# Substitutions in an antibody Fv against a Hyphomicrobiales mobile element protein

Target, a mobile element protein from Hyphomicrobiales: MPNEPDSDLGGAAQDETAYLESLIREDFERCHPGETLEDLKRRASFSREDRGLLRDWMAIAVSRAAAERAKRSDFNSAA

Starting Fv, numbered sequentially along each chain: VH: QVQLVQSGAEVKKPGASVKVSCKAFGYTFTYYYLHWVRQAPGQGLEWVGWISLNRGITKYAQKFQGRVTMTRDTSISTAYMELSRLRSDDTAVYYCARFQPSHGAFFLEVWGQGTMVTVSS VL: DIQMTQSPSSVSASVGDRVTIACRASQDISTLLNWYQQRPGKAPQLLIYAANILQSGVPSRFSGSGSGTDFTLTINSLQPEDFATYYCQQFSSSILTFGGGTKLEIK

Folding the sequences together gives this model.
């Protein structure tokens, strides 16, 4: 049996980043044929312009995450 | 500052070809797509296609497939759009445009001044 | 190619009015939709990207909503500088398609 927490508390910044990336990865790759989000992340380590591009994609991810969490909150709100 | 400067107006007869150039200034050219968009007089915007500036890979709108060719010469930071077998309904202003590196969406922030192409007999 | 249908094609309004412009995609495009403003003789300017994210420097009276196939641009309390033509534009599947435009005229 996996012995992991069911939250993102273990390595919270990495877990949250991975979740956010999952919300936009397919769209990023569709919009940038032949390129992966990891390619952009690598360039962002030394390119101010690519850090900005990554930031904008992560803003989309944050908007999507808020929508998903609202749906989960509605499901569990009776508690 | 970042600019896209296009070649001058063209007048062509039906059946001819036109090649419009778009030269980039003030920015690193190599990681992003350049789009071509046209607008007939008094009409809306119509996407023609894009070219990947680092790889030269292209994608064209279906209605232009077979008539349009997009190329670039990275040594002079210049992109080209060639449209063949011109007809009167190809009369339009042709824009080159690209997104800014600080934005991840595929929205067009930097536009050339436009090139008027007139097709008339 | 994905077809984008804007409505209305034109609208007359007064300063201070609230205006809503609709855009419909022929298939699901997720949130991959932008809104542009174009003034006569000028290139378009980005207002909203990814359906609801305001471009830097755009006044908060502009807002966007929608996902899937139905999208809306709303302008609250129109100002004189808002009289222009507005375009939606999808960027799904590495192609772009513009809507037909909505011309906003002063009443």
């Amino acid at each position: 049996m996996p012995n992991e927490p069911d939250s993102d508390l273990g390595g919270a910044a990495q877990d949250e980043t991975a979740y956010l990336e999952s919300l936009i990865r397919e769209d990023f790759e569709r919009c940038h044929p032949g390129e992966t989000l990891e390619d952009l992340k690598r360039r962002a380590s030394f390119s101010r312009e690519d850090r900005g591009l990554l930031r904008d994609w992560m803003a989309i991810a944050v908007s999507r995450a808020a929508a998903e969490r609202a749906k989960r909150s509605d499901f569990n709100s009776a508690a | 500052q970042v600019q896209l400067v296009q070649s001058g107006a063209e007048v062509k007869k039906p059946g001819a070809s036109v090649k419009v150039s778009c030269k980039a200034f003030g920015y690193t050219f190599t990681y992003y797509y350049l789009h071509w968009v046209r607008q007939a007089p008094g009409q809306g915007l119509e996407w023609v296609g894009w070219i990947s500036l680092n790889r030269g890979i292209t994608k064209y709108a279906q209605k232009f497939q077979g008539r349009v060719t997009m190329t670039r010469d990275t040594s002079i930071s210049t992109a080209y759009m060639e449209l063949s077998r011109l007809r009167s309904d190809d009369t339009a202003v042709y824009y080159c445009a690209r997104f800014q590196p600080s934005h991840g969406a595929f929205f067009l922030e930097v536009w050339g001044q436009g090139t008027m192409v007139t097709v008339s007999s | 190619d994905i077809q984008m249908t804007q409505s209305p094609s034109s609208v007359s309004a007064s300063v201070g009015d609230r205006v809503t412009i609709a855009c419909r995609a022929s298939q699901d495009i997720s949130t991959l939709l932008n809104w542009y403003q174009q003034r006569p003789g000028k290139a378009p300017q980005l207002l909203i990207y990814a359906a609801n994210i305001l471009q830097s420097g755009v006044p908060s009276r502009f807002s966007g909503s929608g996902s899937g196939t139905d999208f809306t641009l709303t302008i609250n309390s129109l100002q004189p500088e808002d009289f222009a033509t507005y375009y939606c534009q999808q960027f799904s599947s590495s192609i772009l398609t513009f809507g037909g435009g909505t011309k906003l005229e002063i009443k």

All structures and changes in binding were computed predictions, and none was checked by experiment.

Step 1. VH H103S + VL S94P changed both CDR3 loops of the starting design, which had no reliable pose from which to assign contacts. The pair was predicted to destabilize the complex and was dropped. The variant could not be placed reliably either, leaving the result unexplained.

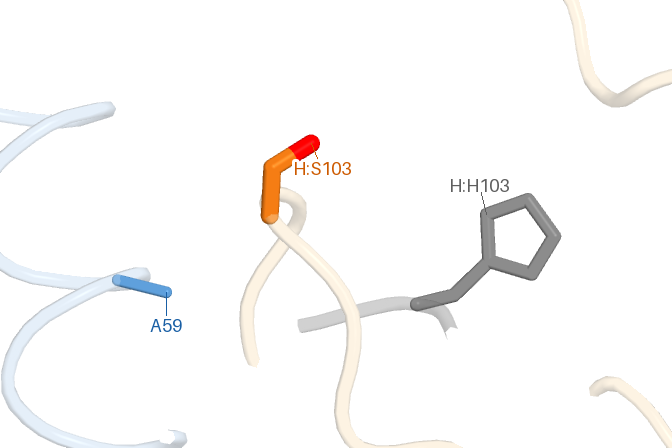
VH H103S with target Ala59; close-ups show the old side chain in gray, the new in orange and target residues in blue. Each close-up shows one of several predicted models, with close polar atoms joined by dashes; the text follows the consensus of the predictions, so the two can differ.

Step 2. VH P101G+S102P moved a proline one place along CDR-H3, where contacts were still unknown. Predicted stability was essentially unchanged, and the starting design remained the current lead. No defined binding mode emerged.

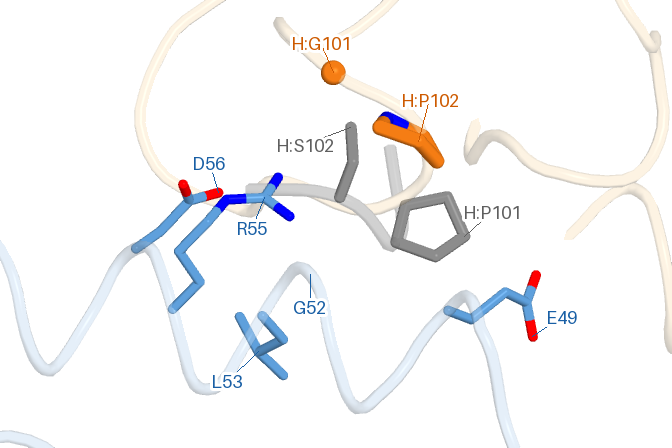
VH P101G+S102P with target Glu49, Gly52, Leu53, Arg55 and Asp56.

Step 3. VL N52L+S93T replaced polar residues in CDR-L2 and CDR-L3, neither with assignable contacts. These substitutions were predicted to destabilize the complex. The pose stayed uncertain and offered no explanation.

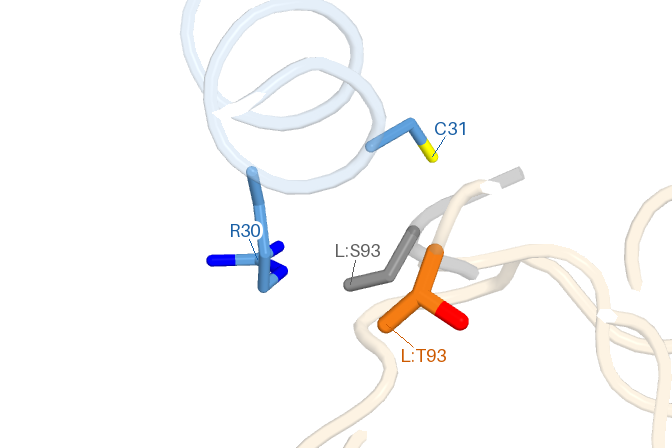
VL S93T with target Arg30 and Cys31.

Step 4. VH Y31S+F106I removed aromatic rings with unknown contacts from CDR-H1 and CDR-H3. Predicted to stabilize the complex, both substitutions entered the current lead. A defined pose appeared, with VH Ile106 against target Asp56 and Trp57, while VH Ser31 only grazed target Glu49. The branched aliphatic side chain may have fitted this helix better than a ring, although neither change was tested alone.

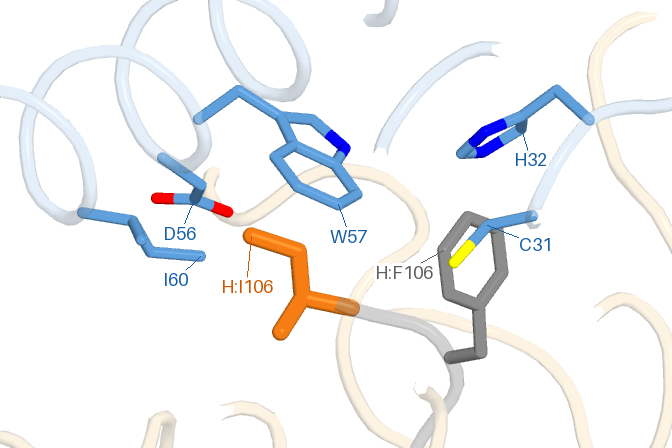
VH F106I with target Cys31, His32, Asp56, Trp57 and Ile60.

Step 5. VL L32A+S92W replaced a leucine resting against target Asp27 and Trp57 and a serine that made a backbone hydrogen bond with target Arg30. The pair was predicted to destabilize the complex strongly. The pose became uncertain, perhaps because alanine was too short to preserve the packing or because tryptophan fitted poorly.

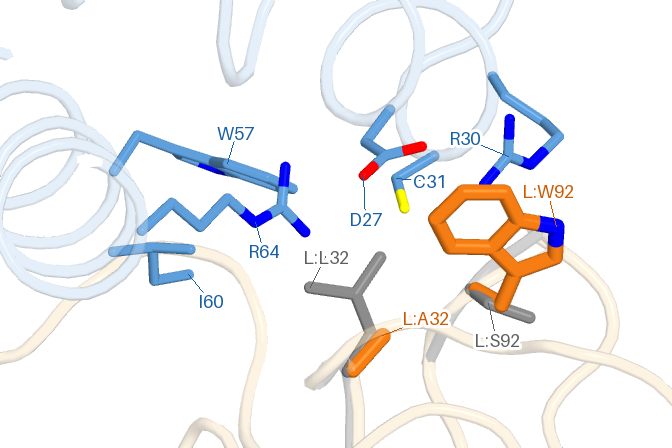
VL L32A+S92W with target Asp27, Arg30, Cys31 and Trp57.

Step 6. VH H103S + VL S93N altered a histidine that brushed target Gly52, Leu53, Arg55 and Asp56 and a serine in light contact with target Arg30 and Cys31. Destabilization of the complex was predicted. No dependable pose remained, which such marginal contacts did not readily explain.

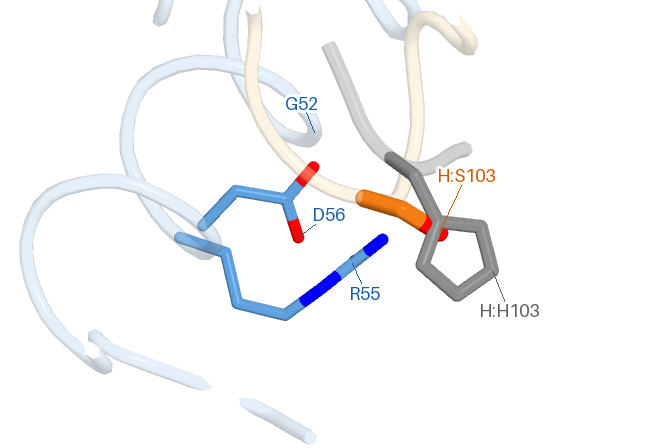
VH H103S with target Gly52, Arg55 and Asp56.

Step 7. VH R55Y + VL S92E changed a CDR-H2 arginine with no consistent target partner and the serine bonded to target Arg30. The complex was predicted to be greatly destabilized, and new contacts could not be assigned. Both changes made the Fv more negative, which may have suited the target's acidic patches poorly.

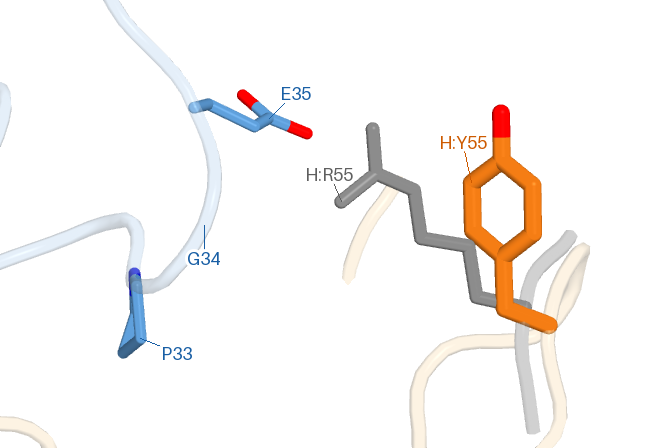
VH R55Y with target Pro33, Gly34 and Glu35.

Step 8. VL N52S+S92D replaced an asparagine that skimmed target Ser63, together with the same CDR-L3 serine. The prediction was again a strongly destabilized complex, without a clear pose. An acid at VL 92 might have been repelled by nearby target Asp27, but both acidic variants carried a second substitution.

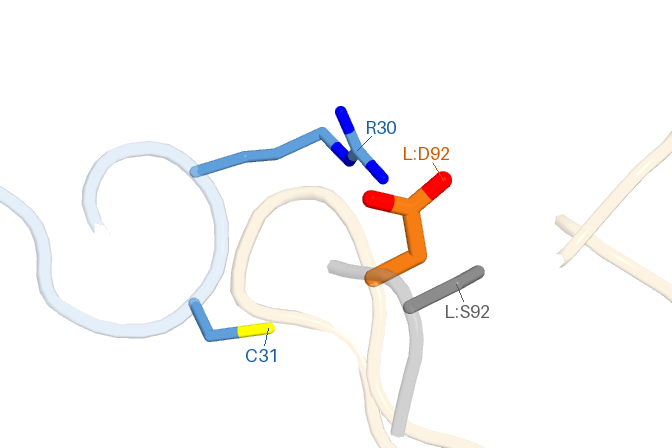
VL S92D with target Arg30 and Cys31.

Step 9. VL T31W+N52Q enlarged two peripheral residues, the threonine just reaching target Ile60 and Arg64 and the asparagine target Ser63. Together they were predicted to destabilize the complex severely. The Fv could no longer be positioned reliably, so crowding by the bulky indole was only a possible cause.

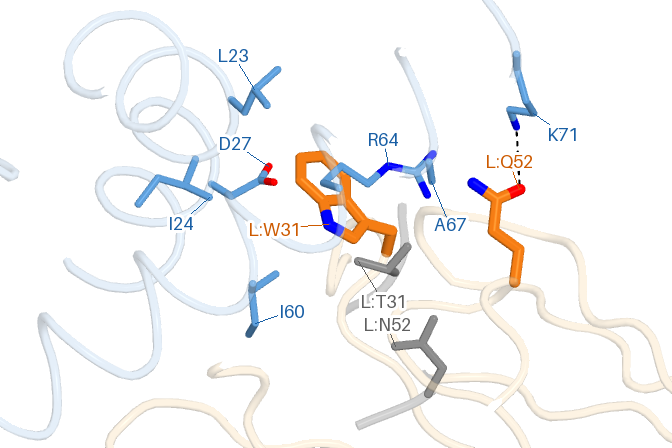
VL T31W+N52Q with target residues including Asp27, Ile60 and Arg64.

Step 10. VH R55L + VL Y49V exchanged the unengaged CDR-H2 arginine and a framework tyrosine that lightly touched target Asp56. This combination was predicted to destabilize the complex and gave no trustworthy pose. Valine lacks the reach and hydroxyl of tyrosine, which may have mattered, as may the lost positive charge.

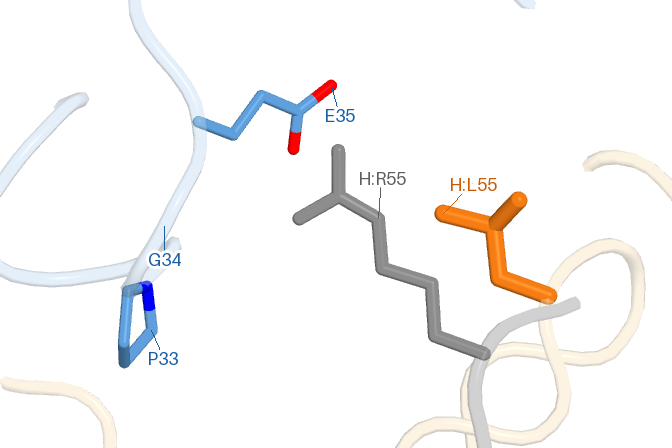
VH R55L with target Pro33, Gly34 and Glu35.

Step 11. VH F107N + VL F91I removed two phenylalanines, the first grazing target Asp56 and the second packed against target Ile60. A large destabilization was predicted, and the binding mode became unclear. Lost hydrophobic cover over Ile60 was a plausible cause, though VH Phe107 may also have supported its own loop.

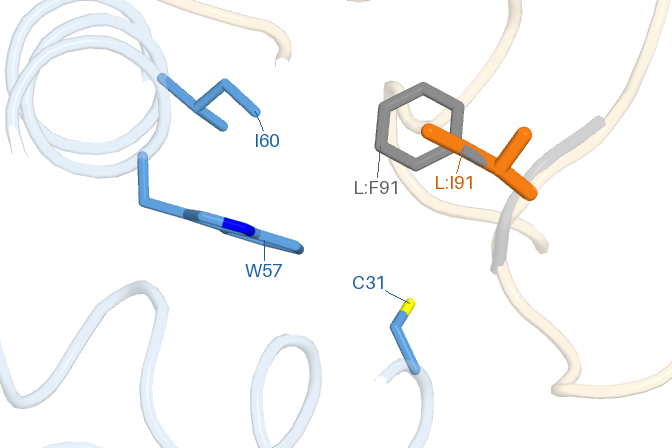
VL F91I with target Cys31, Trp57 and Ile60.

Step 12. VH P101G + VL S92Y replaced a proline in marginal contact with target Arg48, Glu49 and Gly52, and the serine bonded to target Arg30. The pair was predicted to stabilize the complex and was carried forward. VL Tyr92 kept the backbone bond and added packing against Arg30, a common pairing of aromatic ring and arginine. The pose shifted, leaving VH Gly101 lightly touching target Asp50 and Leu53 and VH Gln100 packed against that leucine. VH Ser102 traded a backbone bond with target Arg55 for one with target Asp50 and a hydrogen bond to target Arg43. Glycine may have let the loop settle, but its share was not isolated, and it had brought no gain alongside VH S102P in step 2.

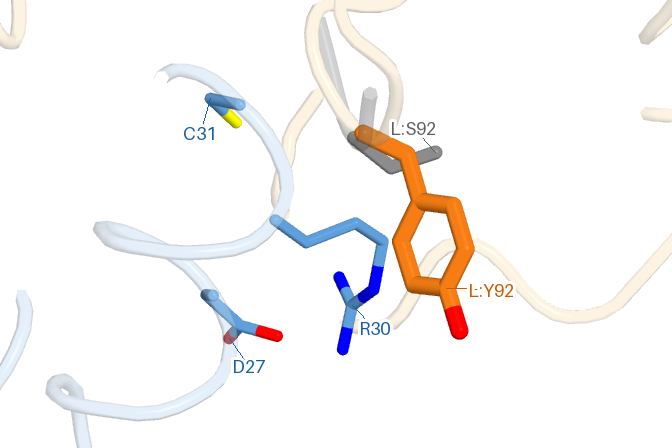
VL S92Y with target Asp27, Arg30 and Cys31.

Step 13. VH A105G + VL S93N changed an alanine with a backbone hydrogen bond to target His32 and a serine that grazed target Cys31. They were predicted to stabilize the complex strongly and joined the current lead. VH Gly105 only brushed target His32 and Leu53, as VL Asn93 did target Arg30 and Cys31. VH His103 lost its packing against target Glu35, and VH Gly104 lost backbone bonds with target His32 and Trp57. The contacts therefore did not explain the gain. Glycine may have relieved loop strain, though VL S93N could have contributed despite its part in step 6.

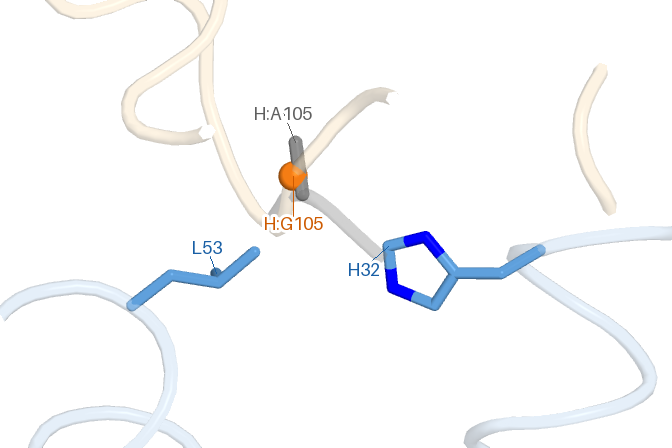
VH A105G with target His32 and Leu53.

Step 14. VH S102E + VL I53V replaced the serine bonded to target Arg43 and Asp50 and an isoleucine lying against target Ala59 and Ile60. The complex was predicted to be markedly destabilized. VH Glu102 merely skimmed target Arg48, Gly52 and Arg55, VL Val53 made no persistent contact, and VH Tyr32 lost its hydrogen bond to target Glu49. Glutamate was probably too long and too negative beside Asp50, and valine too short to reach the helix.

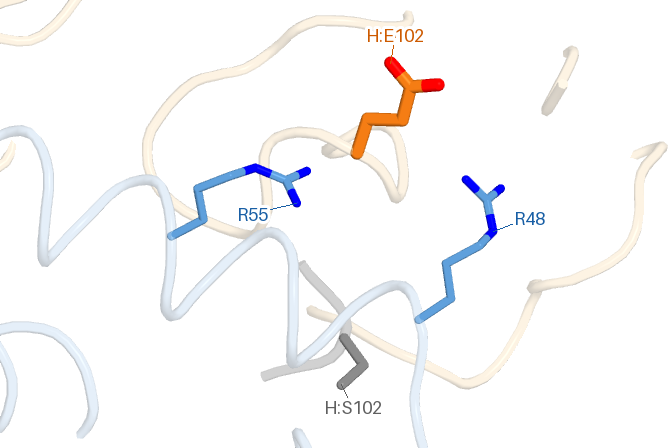
VH S102E with target Arg48 and Arg55.

Step 15. VL L32R+F91L altered the leucine packed against target Asp27 and the phenylalanine covering target Trp57 and Ile60. These changes were predicted to destabilize the complex sharply. With no reliable pose, there was no evidence of a salt bridge to Asp27. Burying a charge or losing the ring could each have been responsible.

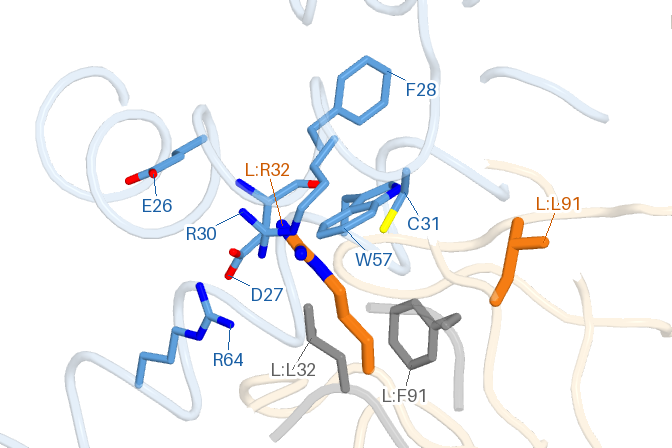
VL L32R+F91L with target residues including Asp27, Cys31 and Trp57.

Step 16. VH H103S + VL F91W replaced the histidine, now resting against target Arg43, and the same phenylalanine over target Trp57 and Ile60. The pair was predicted to destabilize the complex, so the current lead stood. VH Ser103 formed a hydrogen bond with target Glu35, and VL Trp91 packed against target Cys31 and Trp57. These contacts apparently did not make up for the packing lost at Arg43 and Ile60.

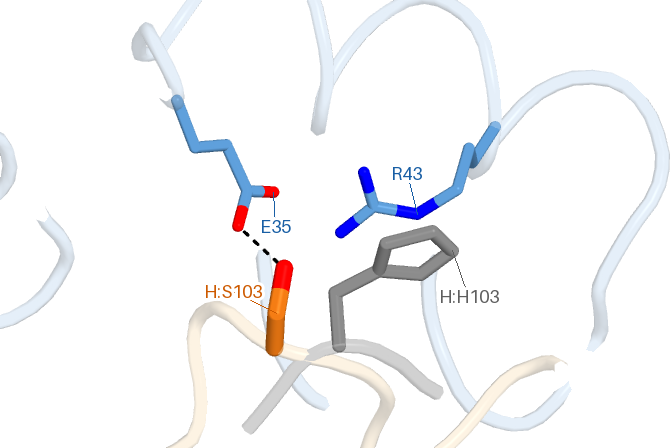
VH H103S with target Glu35 and Arg43.

The best design came from step 13 and carried VH Y31S+P101G+A105G+F106I and VL S92Y+S93N. It had a well-defined modelled interface, and its complex was predicted to be far more stable than the starting one.

Final sequence: VH: QVQLVQSGAEVKKPGASVKVSCKAFGYTFTSYYLHWVRQAPGQGLEWVGWISLNRGITKYAQKFQGRVTMTRDTSISTAYMELSRLRSDDTAVYYCARFQGSHGGIFLEVWGQGTMVTVSS VL: DIQMTQSPSSVSASVGDRVTIACRASQDISTLLNWYQQRPGKAPQLLIYAANILQSGVPSRFSGSGSGTDFTLTINSLQPEDFATYYCQQFYNSILTFGGGTKLEIK

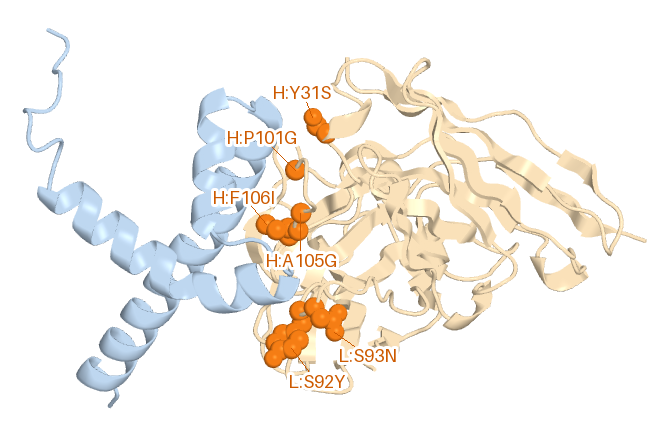
The final complex, with the target in pale blue, the Fv in pale orange and substituted side chains as orange spheres.

Overall, the predictions favored hydrophobic cover of the target helix bearing Leu53, Trp57 and Ile60. This came from aliphatic VH Ile106, VL Ala50 and VL Ile53 and aromatic VL Tyr49 and VL Phe91. Nearby, they favored leucine at VL 32 against target Asp27 and tyrosine at VL 92 against target Arg30.

Neutral polar side chains supplied the hydrogen bonds to charged target residues: VH Ser102 to Arg43 and Asp50, VH Tyr32 to Glu49, VH Gln100 and VL Tyr49 to Asp56, and VL Ser30 to Arg64. Glycines at VH 101 and 105 accompanied predicted gains. The predictions disfavored acids at VL 92 or VH 102, serine at VH 103, and every tested replacement of VL Leu32, Tyr49, Ile53 or Phe91. Because all substitutions came in pairs, each single-position preference remained an inference.